Mutating a minibinder against a Flavobacterium DUF3010 protein

The surface covered by the binder consisted of a beta strand, the helix beside it and several nearby loops, with a mixture of charged, polar and hydrophobic side chains. It belonged to the target, a DUF3010 domain-containing protein from Flavobacterium. All structures and outcomes described here were computed by prediction, and binding was never measured.

Target sequence: MKVCAIEIKSNKIIFVVLEKDSDNQITESTGKVKTIVLDDDHNHSQVIDCIETIHSHFNSLEIDKIVILSRSSKGQFSSSGISFKLEGFIQAYKNKPVEFVSPKTLSAFYKKNTLGIAAQFSYQSEASKLAYYILNS

Starting minibinder, 69 residues: NRLRRRIERLIEIYDPILEKMAREDAEARGEEDEEEAEGNIVVRFGANSPEQIAFIRIYLRLKSILKSL

Here is the predicted structure of the unmutated complex.
Amino acid sequence: MKVCAIEIKSNKIIFVVLEKDSDNQITESTGKVKTIVLDDDHNHSQVIDCIETIHSHFNSLEIDKIVILSRSSKGQFSSSGISFKLEGFIQAYKNKPVEFVSPKTLSAFYKKNTLGIAAQFSYQSEASKLAYYILNS
Amino acid sequence: NRLRRRIERLIEIYDPILEKMAREDAEARGEEDEEEAEGNIVVRFGANSPEQIAFIRIYLRLKSILKSL
Repeated sequence: MKVCAIEIKSNKIIFVVLEKDSDNQITESTGKVKTIVLDDDHNHSQVIDCIETIHSHFNSLEIDKIVILSRSSKGQFSSSGISFKLEGFIQAYKNKPVEFVSPKTLSAFYKKNTLGIAAQFSYQSEASKLAYYILNS
Repeated sequence: NRLRRRIERLIEIYDPILEKMAREDAEARGEEDEEEAEGNIVVRFGANSPEQIAFIRIYLRLKSILKSL
């Protein structure tokens, strides 16, 4: 099973792709493109280019599903409007299932489990936790 | 087969160009040390030129075709 996990931070989409093989070994398969950033969500050409590139990137990864770390609607820090737009751009992808997982679900899992793979970069830490959770639940 | 090899060679040509683009973008933002440049491409709409965006899309298209072969 091959999963693309996503954390959205403000105007940035952060990707981690993990794969579990028939021997239950988990490997990192994100590739070179790790982040997509949209500077101006009021700029029509930037928005169109961003949507098309997100979907092309998913097509290039040959993944079974996409999972987004949902943003807490009850936290002290509300998500920016651009973050919800980026969620919508990802949800519009037609070729594979797009699902959400809450930070609380991840937190509960990691109280009883340990992360068995290191993120390539520190900014990918949350997406790595999400991808590992999906492959082990 | 020969089509797969030709697409692989095109991707090999694109890889260093994309890595250079990523390093130059990170330098412009002051982030190059954090990223360890290699294998850390950030696609940024608003900073990348139309030519750079087109280049990245061709790269992604080639990778998608390769996976369908």

Each step mutated the parent sequence, meaning the best binder so far, and was compared with it.

The first step, F45Q, replaced an aromatic residue in the binder's strand with a polar amide. The starting design had no reliable placement on the target, so the partners of Phe45 were unknown. The mutant came out behind in the prediction. Its placement was also uncertain, leaving no contacts to explain the result.

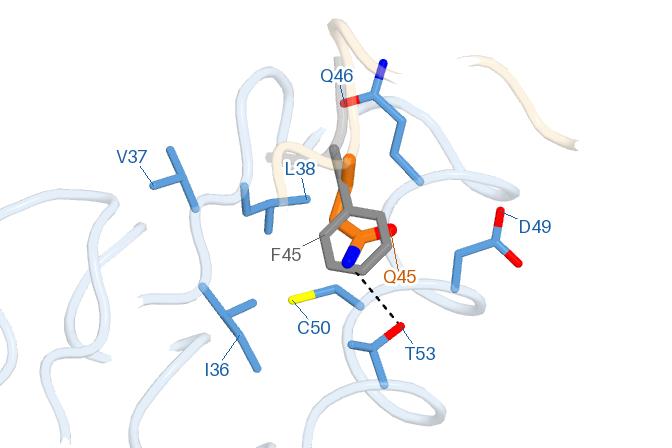
F45Q near target Ile36, Leu38 and Cys50, with the old side chain gray, the new one orange and target residues blue. These views use one predicted model apiece and draw its polar contacts as dashes; some don't hold up in repeat predictions, and the text doesn't count them.

N40T changed a binder loop asparagine, likewise without assignable partners. Threonine was predicted to be tolerated, but the binder's position remained unresolved and the parent sequence was kept.

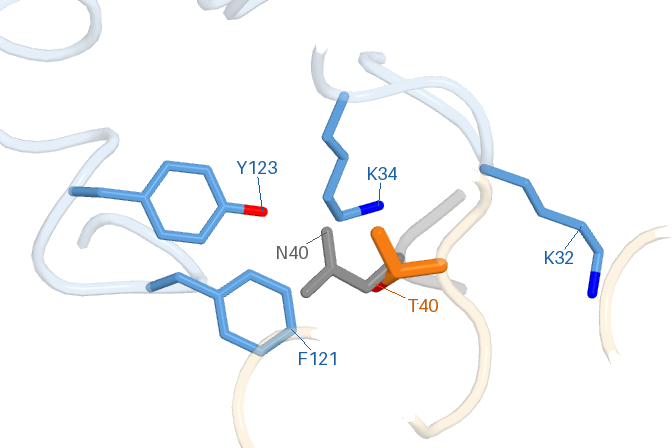
N40T with target Lys34, Phe121 and Tyr123.

I53N/Y59E/L60H/K67F altered the binder's second helix, whose contacts were also unknown. This variant underperformed in silico and could not be placed with confidence. Making three hydrophobic side chains more polar may have cost some packing.

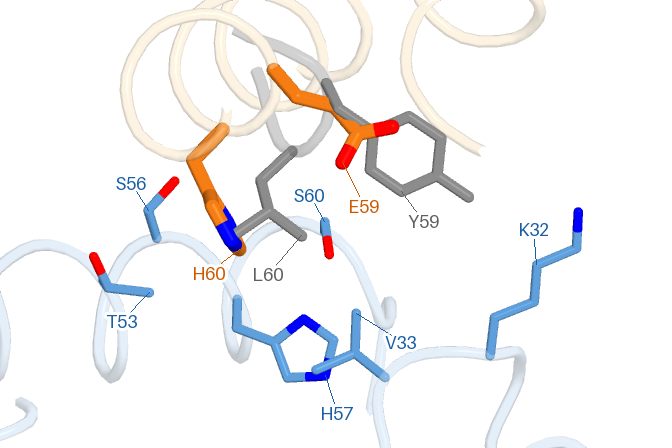
L60H and Y59E with target Lys32, Val33, Ser56 and His57.

D15E lengthened an acidic side chain of unknown contacts in the binder's first helix. It came out ahead in the prediction and became the parent sequence. The binder now had a credible placement, with its Glu15 against target Lys32. The extra methylene plausibly helped the acid reach the lysine.

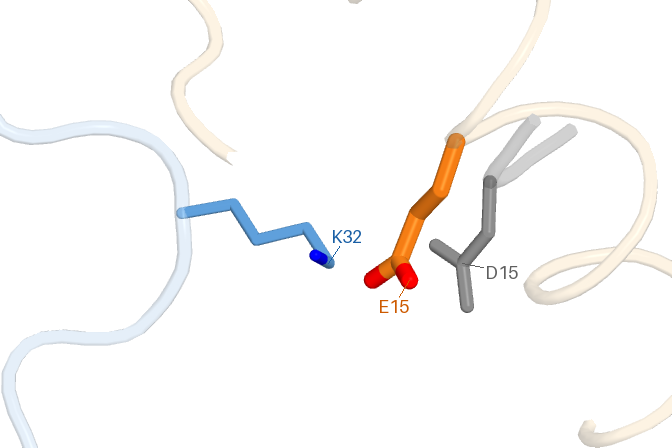
D15E with target Lys32.

Next came E15V/R29I/E34D/F45L. Binder Glu15 had rested on target Lys32, binder Arg29 had formed a salt bridge with target Asp39, and binder Glu34 had contacted target Phe121, Ser122 and Tyr123. Binder Phe45 had lain against target Ile36, Gln46, Asp49, Cys50 and Thr53, with backbone hydrogen bonds to target Val37 and Asp39. The combination was predicted to be damaging. Leucine kept those backbone bonds, but valine only grazed the lysine, and binder residues 29 and 34 lost steady contact. Removing charges that complemented the target was a likely cause, though no single mutation could be blamed.

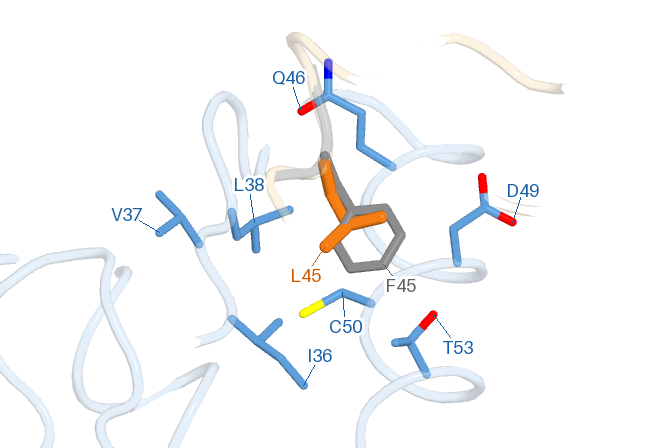
F45L with target Leu38, Asp49 and Cys50.

E34Q/E35I/N40E/F45I again replaced binder Glu34 and Phe45, along with Glu35, salt-bridged to target Lys12, and binder Asn40, hydrogen-bonded to target Lys34. The variant came out level in the prediction and was not retained. Binder Gln34 hydrogen-bonded to target Lys12 and binder Glu40 to target Tyr123, while binder Ile45 reached target Leu38. These gains may have offset the contacts lost at binder position 35.

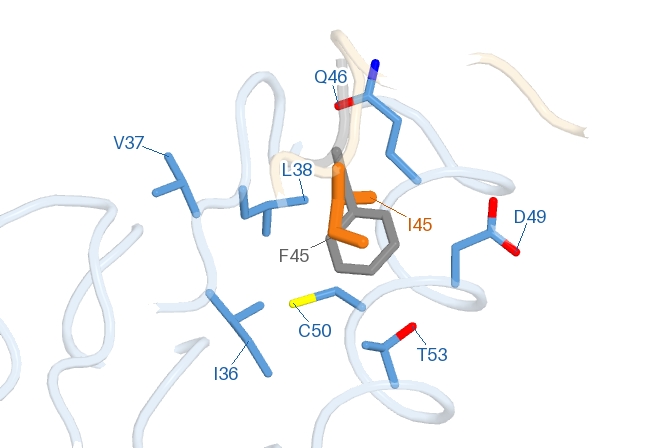
F45I with target Val37, Leu38, Gln46 and Cys50.

E34F/G39Y/K67Y introduced three aromatic rings. Binder Glu34 had engaged the target around Ser122, binder Gly39 had brushed target Lys32 and Lys34, and binder Lys67 had touched target Glu62 close to the like charge of target Lys2. The mutant was predicted to bind more weakly. Binder Phe34 found no stable partner, binder Tyr39 made a backbone hydrogen bond to target Lys34, and binder Tyr67 stayed on target Glu62. The rings perhaps failed to repay the loop's lost polar contacts.

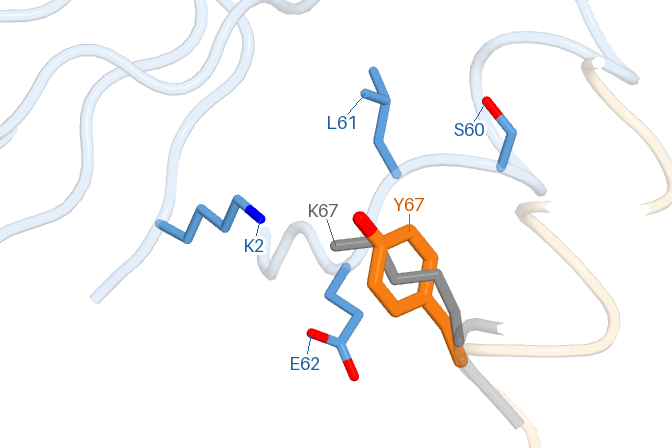
K67Y with target Lys2, Leu61 and Glu62.

In I7L/E27R/G46S, the first two positions lay in the binder's first helix without lasting target contact, while binder Gly46, just past the strand, skimmed target Asp39 and Gln46. The variant outperformed the parent sequence in silico and replaced it. Binder Ser46 now sat against target Asp39. That contact may have helped, but so may the good helix propensity of leucine or the change in charge.

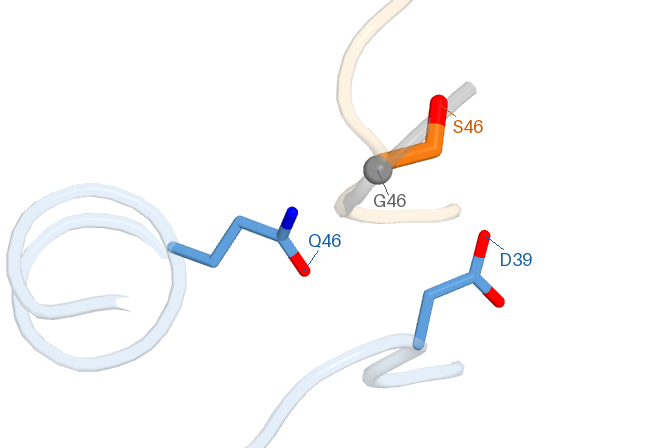
G46S with target Asp39 and Gln46.

F45I was then tested alone, removing the ring that spanned target Ile36 and the target helix. It was predicted to be tolerated, and the parent sequence stayed unchanged. Isoleucine preserved the backbone bonds and exchanged target Ile36 and Thr53 for Leu38. A beta-branched hydrophobic residue suits a strand, and apparently the ring was dispensable.

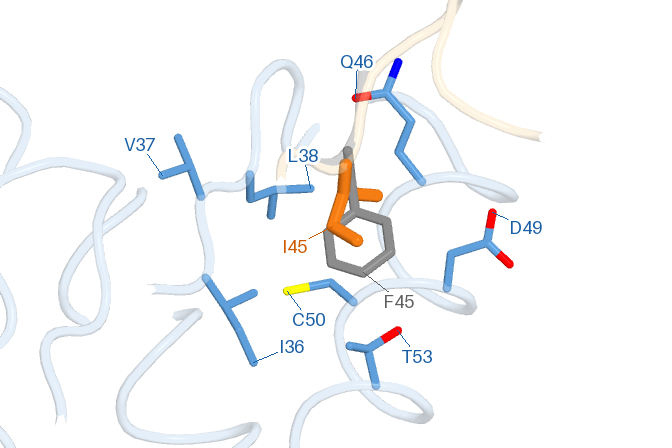
F45I with target Ile36, Leu38, Cys50 and Thr53.

E19R reversed the charge of a glutamate in the binder's first helix that had formed a salt bridge with target Lys32. The mutant came out far behind in the prediction. Arginine made no lasting contact, and binder Glu15 also left the lysine. This single mutation strongly suggested that target Lys32 favored negative charge opposite it.

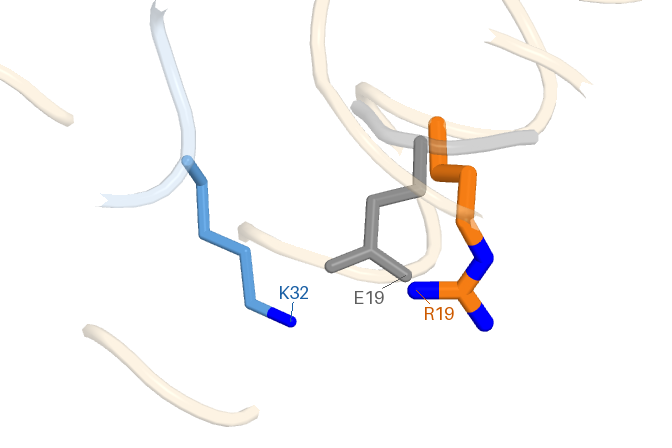
E19R with target Lys32.

E36D/E38D/N40D placed aspartates along the binder loop. Binder Glu36 had paired with target Lys12 and contacted target Tyr123, binder Glu38 had grazed target Phe121, and binder Asn40 had touched target Lys34 and Phe121. The set was predicted to be severely damaging. Binder Asp36 traded its partners for target Phe121, although binder Asp40 gained a salt bridge to target Lys34 and a hydrogen bond to target Tyr123. Shorter reach may have mattered, but the contacts did not explain so large a loss.

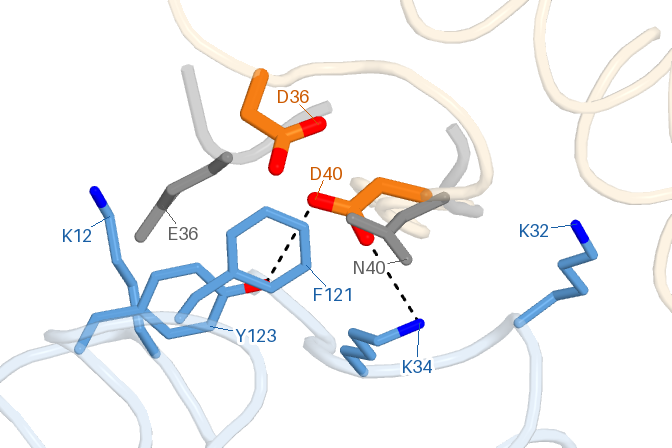
N40D and E36D with target Lys12, Lys34, Phe121 and Tyr123.

E36P changed only the binder glutamate that engaged target Lys12 and Tyr123. It underperformed in silico. Proline lay against target Phe121 instead, which in this parent sequence probably did not compensate for the lost salt bridge and backbone hydrogen bond.

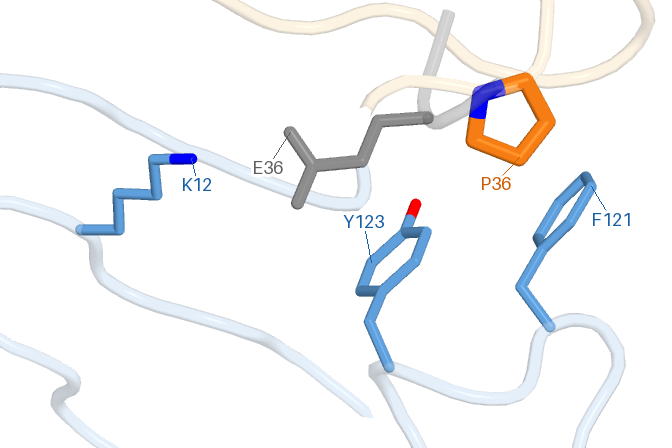
E36P with target Lys12, Phe121 and Tyr123.

E36P/F45I/S64E/K67L joined two familiar mutations to two in the binder's second helix. There, Ser64 had only skimmed target Ser56, Asn59 and Ser60, while binder Lys67 had hydrogen-bonded to the backbone of target Asn59 and Leu61. The combination was predicted to be advantageous, and all four mutations were carried forward. Binder Glu64 settled on target Asn59, and binder Leu67 on target Ser60 and Glu62. Proline again met target Phe121, and isoleucine target Leu38. Since E36P alone had been damaging and F45I neutral, the gain presumably arose from the helix mutations or from cooperation within the set.

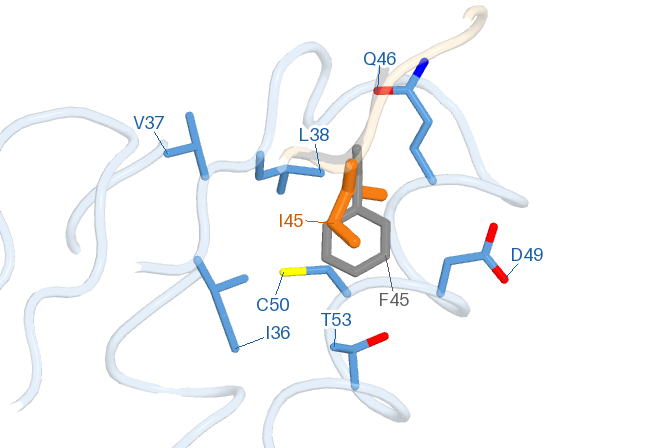
F45I with target Leu38, Gln46 and Cys50.

Y59N removed a ring from the binder's second helix that had made only glancing contact with target Lys32 and Val33. The mutant was predicted to bind far more weakly. Asparagine had no steady partner, and binder Ile53 lost target Asp49. Such small contact changes hardly accounted for the result, so the tyrosine may have supported the binder's own fold.

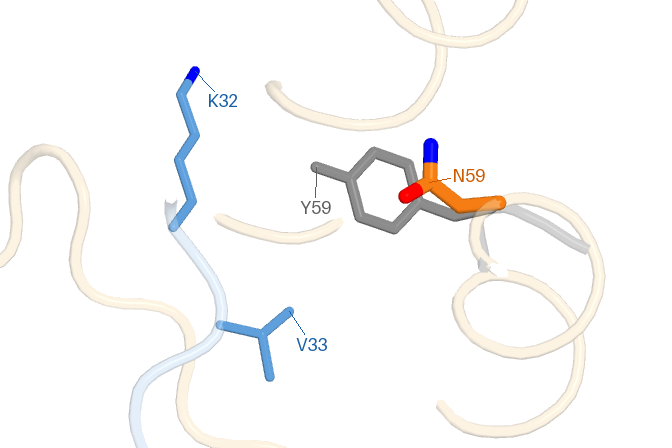
Y59N with target Lys32 and Val33.

N40E revisited the binder's loop asparagine, which by now touched target Phe121 and hydrogen-bonded to target Tyr123. Glutamate came out ahead in the prediction and entered the parent sequence. It kept both interactions and added packing against target Lys34 and Tyr123. A longer, acidic side chain plausibly suited the nearby lysine. The earlier acids at this position had been accompanied by other mutations that could have masked a benefit.

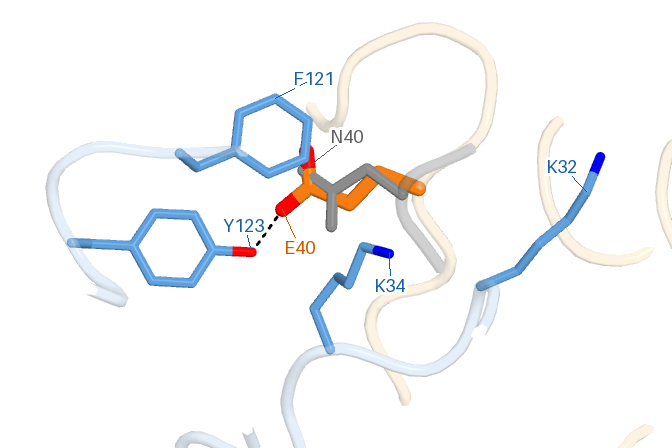
N40E with target Lys34, Phe121 and Tyr123.

P16E replaced a proline in the binder's first helix that had no regular target contact. The prediction was essentially unchanged, and the mutation was not kept. Glutamate also stayed clear of the target, which probably explained the indifference.

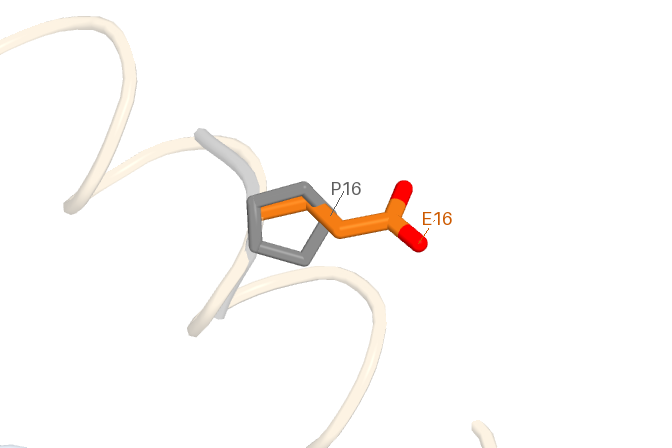
P16E, with no target residue close enough to be drawn.

I58V trimmed a residue of the binder's second helix that likewise lay outside the interface. It was predicted to be tolerated but was not adopted. Valine gained no target contact, and the fold apparently accommodated the smaller side chain.

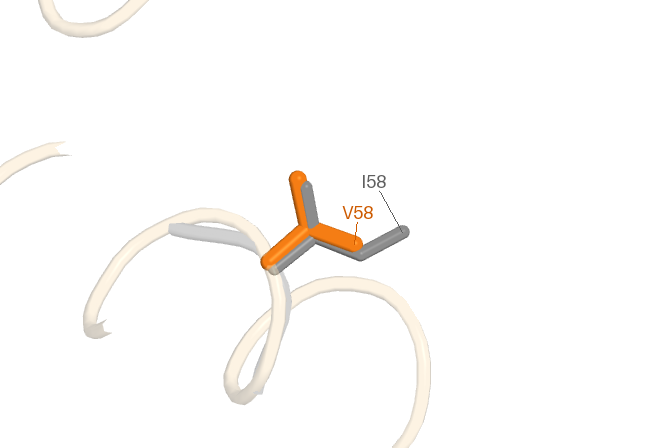
I58V, with no target residue within drawing range.

E19W/E40Y/V43M/L60S touched several parts of the interface. Binder Glu19 had paired with target Lys32, and binder Glu40 had contacted target Lys34, Phe121 and Tyr123. Binder Val43 had made backbone bonds to target Thr35 and Val37, and binder Leu60 had covered target Ser56, His57 and Ser60. The variant underperformed badly in silico. Methionine kept the backbone bonds and added packing, but tryptophan found no partner, tyrosine lost target Tyr123, and serine reached only target Ser56. Losing the salt bridge was a plausible contributor, as with E19R, although this step did not isolate it.

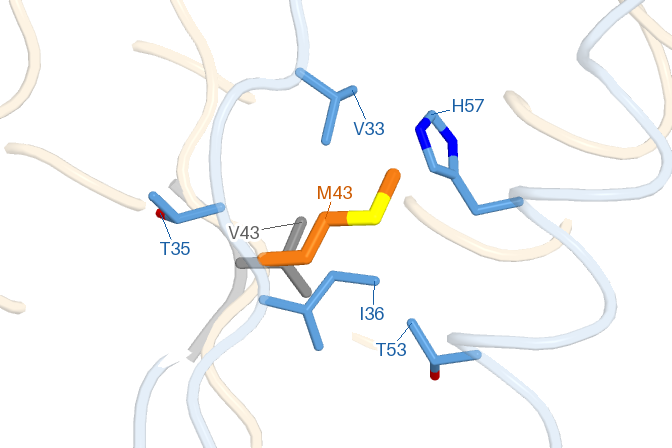
V43M with target Val33, Ile36 and Thr53.

The best design overall carried I7L/D15E/E27R/E36P/N40E/F45I/G46S/S64E/K67L. It came out far ahead of the start in the prediction, with a confidently modelled interface.

Final sequence: NRLRRRLERLIEIYEPILEKMAREDARARGEEDEEPAEGEIVVRISANSPEQIAFIRIYLRLKEILLSL

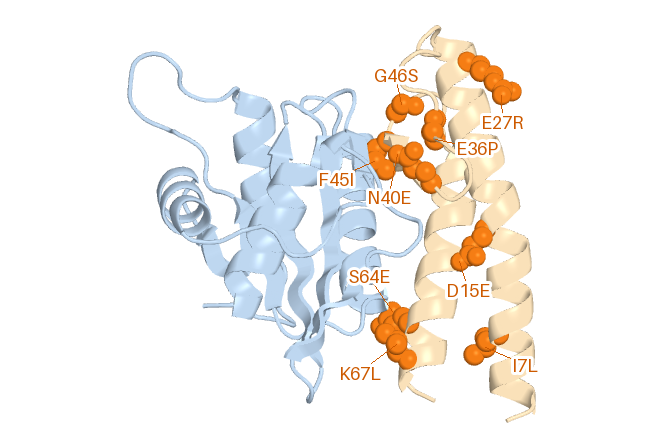
The final complex, with the target pale blue, the binder pale orange and side chains that differ from the start as orange spheres.

The predictions favored a binder whose strand, through Ile41, Val43 and Ile45, paired backbone to backbone with the target from Lys32 to Asp39. Binder position 45 accepted phenylalanine or isoleucine, whereas glutamine fared worse in the starting design. Complementary charges surrounded this strand: binder Glu15 and Glu19 faced target Lys32, binder Glu34 met target Lys12, and binder Arg29 and Arg44 met target Asp39. Glutamate was also favored at binder position 40, beside target Lys34, Phe121 and Tyr123. The binder's second helix laid Ile53, Arg57, Leu60, Lys63, Glu64 and Leu67 along the target helix and the loop after it, with the arginine bridging to target Glu52, though none of these was tested alone.

The clearest changes to avoid, according to the predictions, were reversing the charge of binder Glu19 and exchanging binder Tyr59 for a small polar residue, despite its slight contact with the target. Aspartates introduced together at binder positions 36, 38 and 40 were also strongly disfavored, and proline at position 36 was favored only in combination with other mutations.